Q: What surface of the target does this nanobody cover?

The target, a fungal cutinase: MFFSKFVSIATVLVASGQALPSLEERQSGCPPIHIFGARETTASPGFGTAGVFINLIVGAYPSATTEAINYPATGGDSYGSSMRTGVANIANQINSFNQRCPQAKLVVVGYSQGAQISDNAICGGGDPNQGLTDTRALLTSAAGTAVKAIILAGNPRNSPAEKSVFGYGSCNAQGFSPRPAGFSCSTFAARIRSYCDAADPYCCTGNDAAAHQAYGRIYGQNALAFVKSKLG

The starting binder: QLQLQESGPGLVKPSETLSLTCTVSGGSVSNVGFYRSWIRQPPGKGLEWIGHINFRGITNYNPSLKNRVTISVDTSKNQFSLKLSSVTAADTAVYYCARTDMFSYEIDSRGQGTLVTVSS

A: A patch made mostly of loops, contacted by all three CDRs. Every structure and outcome here is computed, with nothing measured experimentally. Numbering is sequential along each chain, and each mutant is compared with its parent, the best design so far.

Q: Binder R36 has no steady target contact, while M102 lies against target F176 and Y202, hydrogen-bonding to Y202 through its backbone. Does R36W/M102I gain affinity?

A: No, predicted affinity falls. No reliable pose emerges, so the cause is unclear, and neither substitution can be blamed alone.

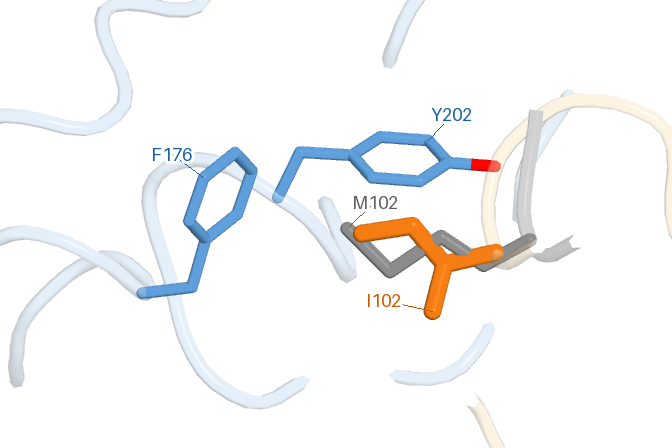
Binder M102I beside target F176 and Y202, with the old side chain gray, the new one orange and target residues blue. Each close-up shows one of several predicted models, with close polar atoms joined by dashes; only those that persist from model to model count as bonds in the text.

Q: Binder R56 hydrogen-bonds to the backbone of target Q174 and G175 and touches T205. Binder T59 grazes target N207, and R99 forms a salt bridge with target D77. What consequence does R56M/T59Y/R99N have?

A: Predicted binding becomes far weaker, and the binder cannot be placed confidently. Losing the arginines' polar interactions, particularly the salt bridge, may contribute.

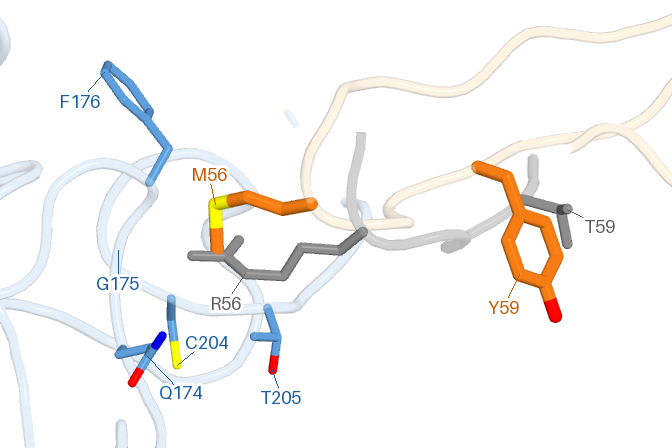
Binder R56M/T59Y with target Q174, G175 and T205.

Q: Binder V32 rests against target F176, and R56 has those backbone bonds. Would you keep V32I/R56P or drop it?

A: Keep it; predicted binding improves, making this the parent. Both new residues contact target F176, and I32 also reaches target Q130. Binder N31 gains a hydrogen bond to target D77, F55 moves from target F176 to N129, and D101 loses its bond to the target G76 backbone. Extra nonpolar packing may outweigh the lost bonds.

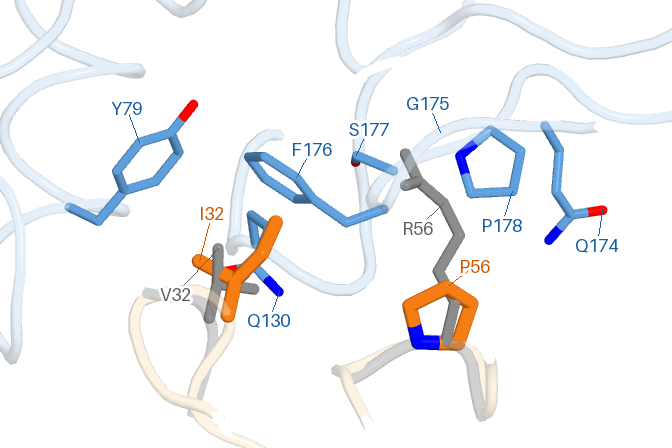
Binder V32I/R56P near target Q130, Q174, G175 and F176, with the old binder laid onto the new pose.

Q: Binder G33 lightly touches target G76 and Y79, and F55 now meets target N129. Would G33L/F55H compromise the hold?

A: Yes, severely, the predictions say, and no trustworthy pose remains. Replacing glycine adds bulk and restricts the backbone, which this particular combination may not accommodate.

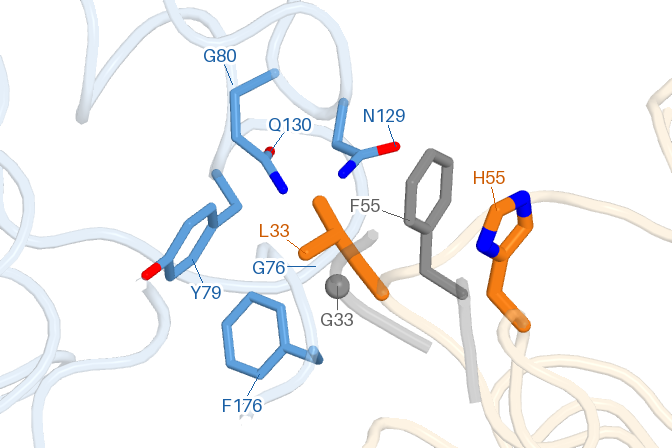
Binder G33L/F55H with target G76, Y79, N129 and F176.

Q: Binder I32 contacts target Q130 and F176, while Y105 skims target P201, Y202 and A209. What happens with I32V/Y105F?

A: Predicted binding stays about level, so the parent stands. V32 keeps both contacts and adds target Y79, while F105 settles against target A209. The extra methyl group and the hydroxyl seem dispensable here.

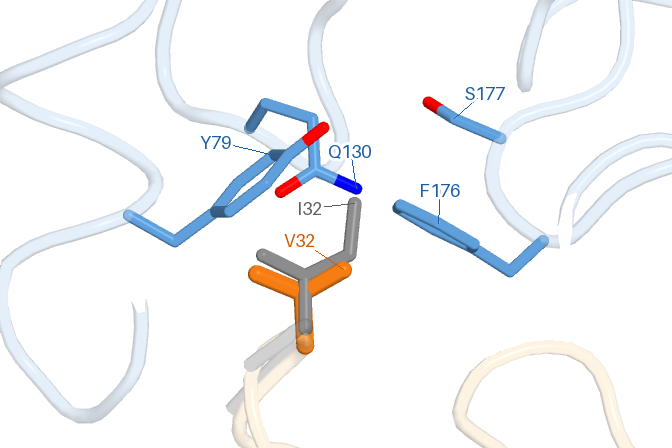
Binder I32V with target Y79, Q130 and F176.

Q: Binder Y35 grazes target P201 and Y202, F55 lies against target N129, and D101 just reaches target G76. Does Y35W/F55L/D101R raise affinity?

A: No, computed affinity drops sharply, without a dependable pose. A larger ring or the charge reversal beside binder R99 could disturb the loops, but their effects cannot be separated.

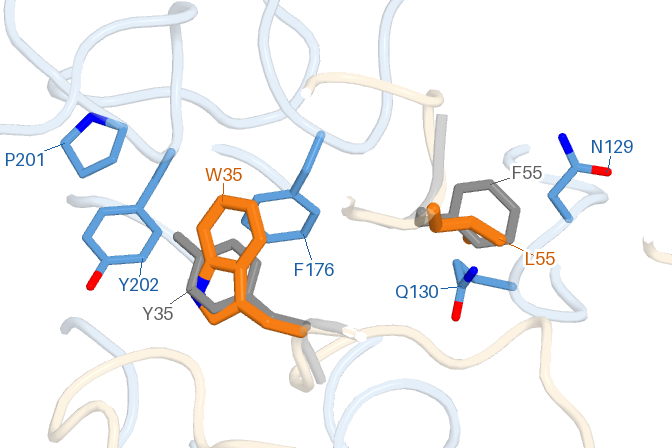
Binder Y35W/F55L laid onto the parent's pose, near target N129, P201 and Y202.

Q: Binder S30 makes no lasting target contact, and N60 brushes target T205, G206 and N207. What does S30E/N60G do to binding?

A: It becomes far weaker in the prediction. E30 also lacks steady contact, G60 grazes target N207, and binder F103 loses its packing against target G75. These small changes hardly explain so large a loss.

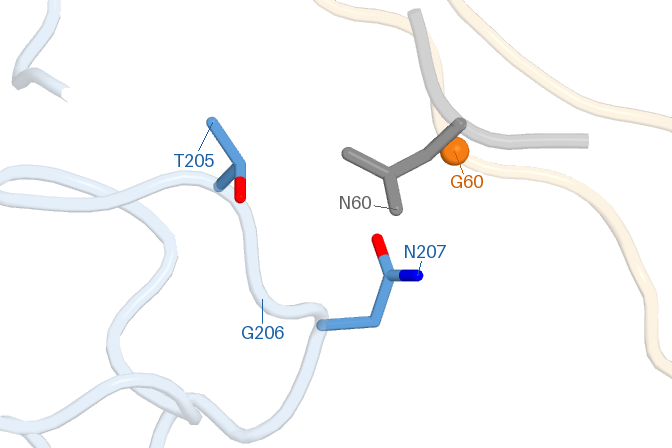
Binder N60G beside target T205, G206 and N207.

Q: Binder F55 sits against target N129, and P56 against target F176. Is F55H/P56R one to keep or drop?

A: Either way; modelled binding hardly shifts, and the parent stays. H55 touches target F176 and hydrogen-bonds to its backbone, while R56 lies against target F176 and P178. The arginine does not recover its original backbone bonds, so the pair may simply trade comparable contacts.

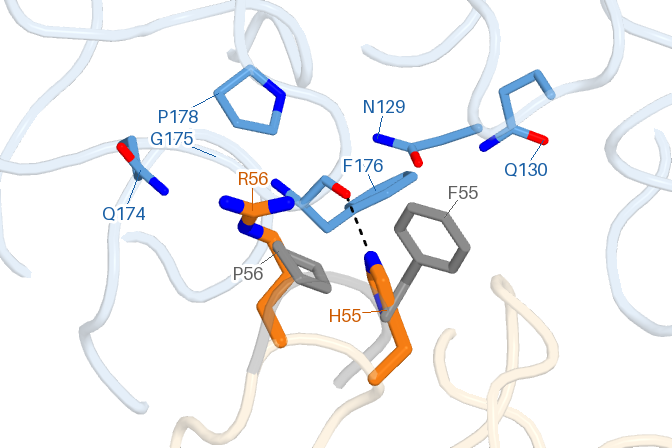
Binder F55H/P56R with target N129, F176 and P178.

Q: Binder I32 meets target Q130 and F176, and G33 skims target G76 and Y79. Would I32V/G33L loosen the hold?

A: Yes, it is predicted to. L33 packs against target Y79 and F176, but the pose shifts and V32 only grazes its partners. Binder N31, F55 and P56 lose their interactions with target D77, N129 and F176 respectively. Binder N60 gains packing against target N207 and D101 bonds to the target G76 backbone, apparently too little compensation.

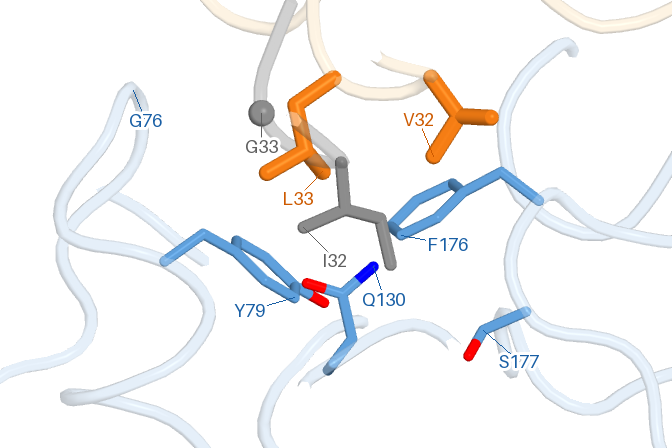
Binder I32V/G33L with target G76, Y79, Q130 and F176.

Q: Binder P56 touches target F176, R99 pairs with target D77, and F103 nestles among target T41, G75, Y79, F176 and Y202. Does P56Y/R99Q/F103Y improve affinity?

A: No, expected affinity falls greatly, and the pose is uncertain. Glutamine cannot preserve the salt bridge, and a hydroxyl may fit poorly in F103's largely aromatic surroundings, though neither explanation is isolated.

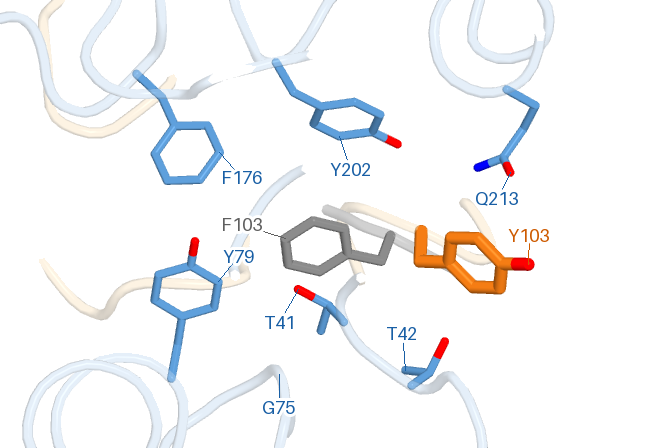
Binder F103Y laid onto the parent's pose, among target T41, G75, Y79, F176 and Y202.

Q: With binder I32 against target Q130 and F176, and F55 against target N129, what happens when the binder carries I32V/F55H?

A: Binding is expected to stay roughly level, leaving the parent unchanged. Both positions keep their partners, and H55 adds a hydrogen bond to target N129. Histidine's tolerance here suggests it was not solely responsible for the G33L/F55H loss.

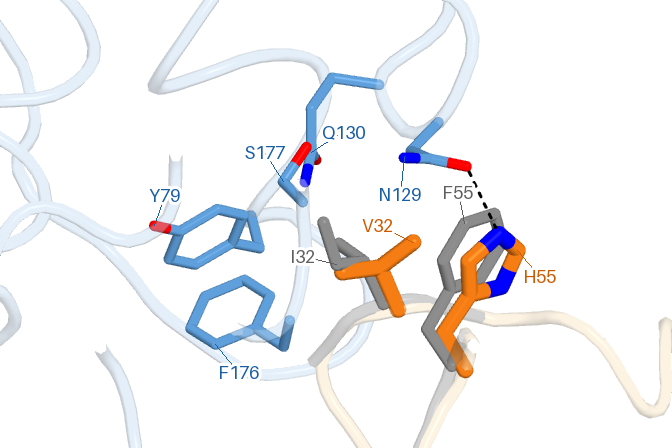
Binder I32V/F55H with target N129, Q130 and F176.

Q: Binder G33 brushes target G76 and Y79, F34 covers target G76 and D77, and M102 contacts target F176 and Y202. What consequence does G33R/F34I/M102E have?

A: Computed binding becomes much weaker, with no convincing pose. Placing charges against aromatic target residues probably carries a cost for shedding water, and losing the F34 ring may add to it.

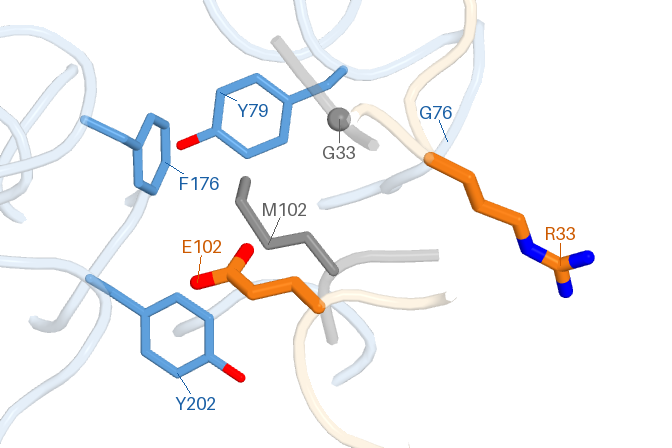
Binder G33R/M102E laid onto the parent's pose, near target G76, Y79, F176 and Y202.

Q: Binder G33 grazes target G76 and Y79, P56 rests on target F176, and Y105 skims target P201, Y202 and A209. Would you keep G33L/P56R/Y105F or drop it?

A: Keep it; modelled binding improves, and it becomes the parent. L33 packs against target Y79 and F176. R56 hydrogen-bonds to the backbone of target Q174, G175 and C204 and touches T205, while F105 only brushes target Y202 and A209.

Binder F55 returns from target N129 to F176, I58 meets target N207, and D101 regains its bond to target G76. Binder N31 and I32 let go of target D77 and Q130 respectively. Each substitution has appeared before without a gain, so context seems decisive: perhaps arginine anchors a pose in which leucine fits.

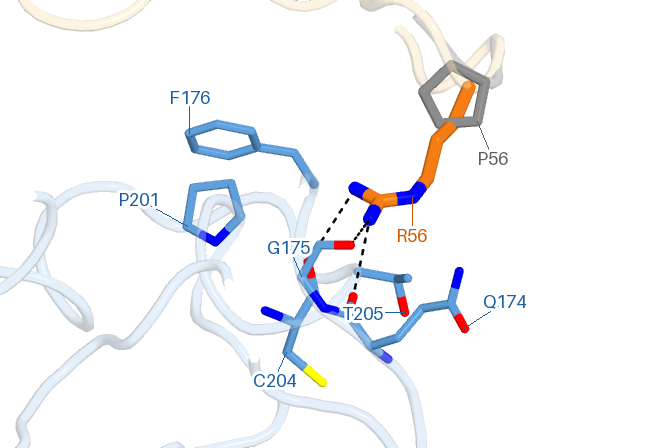
Binder P56R near target Q174, G175, C204 and T205, with the old binder laid onto the new pose.

Q: Binder I32 contacts target F176, F34 lies over target G76 and D77, and I58 meets target N207. Would I32L/F34G/I58V compromise the hold?

A: Yes, the predicted loss is large, and no pose is reliable. Removing the F34 ring is a plausible cause, since glycine leaves a gap and loosens the loop, but the other substitutions may contribute.

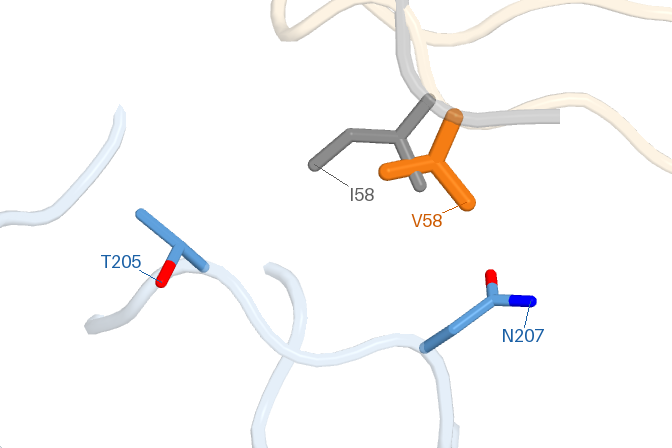
Binder I58V beside target T205 and N207.

Q: Which design comes out best overall?

A: The one carrying V32I/G33L/Y105F relative to the start, with R56 restored. It is predicted to bind far better than the starting binder, with moderate confidence in its interface.

Its sequence: QLQLQESGPGLVKPSETLSLTCTVSGGSVSNILFYRSWIRQPPGKGLEWIGHINFRGITNYNPSLKNRVTISVDTSKNQFSLKLSSVTAADTAVYYCARTDMFSFEIDSRGQGTLVTVSS

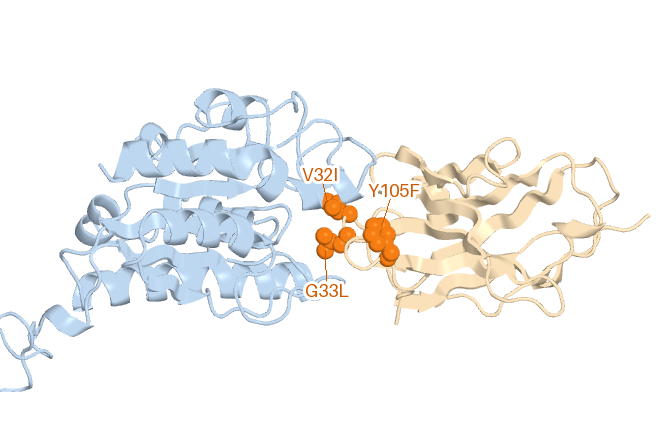
The whole final complex, with the target pale blue, the binder pale orange and side chains that differ from the start as orange spheres.

Q: What does this target want from a binder?

A: The predictions favor hydrophobic packing around target Y79, F176 and Y202, supplied by binder I32, L33, F55, M102 and F103, with binder F34's ring over target G76 and D77. They also favor polar anchors: positive R99 against target D77, R56 donating hydrogen bonds to the target backbone, and D101 accepting one from target G76. Binder T59's backbone also bonds to target N207, while binder D108 lies near the like-charged target D77, a possible liability.

Binder positions 32, 55 and 105 tolerate valine, histidine and either phenylalanine or tyrosine, respectively, in some backgrounds. L33 is favored only in the combination with R56 and F105. The predictions discourage combinations that neutralize R99, remove the F34 ring or put charges at binder positions 33 and 102, though every mutant carries several substitutions, so these remain inferences.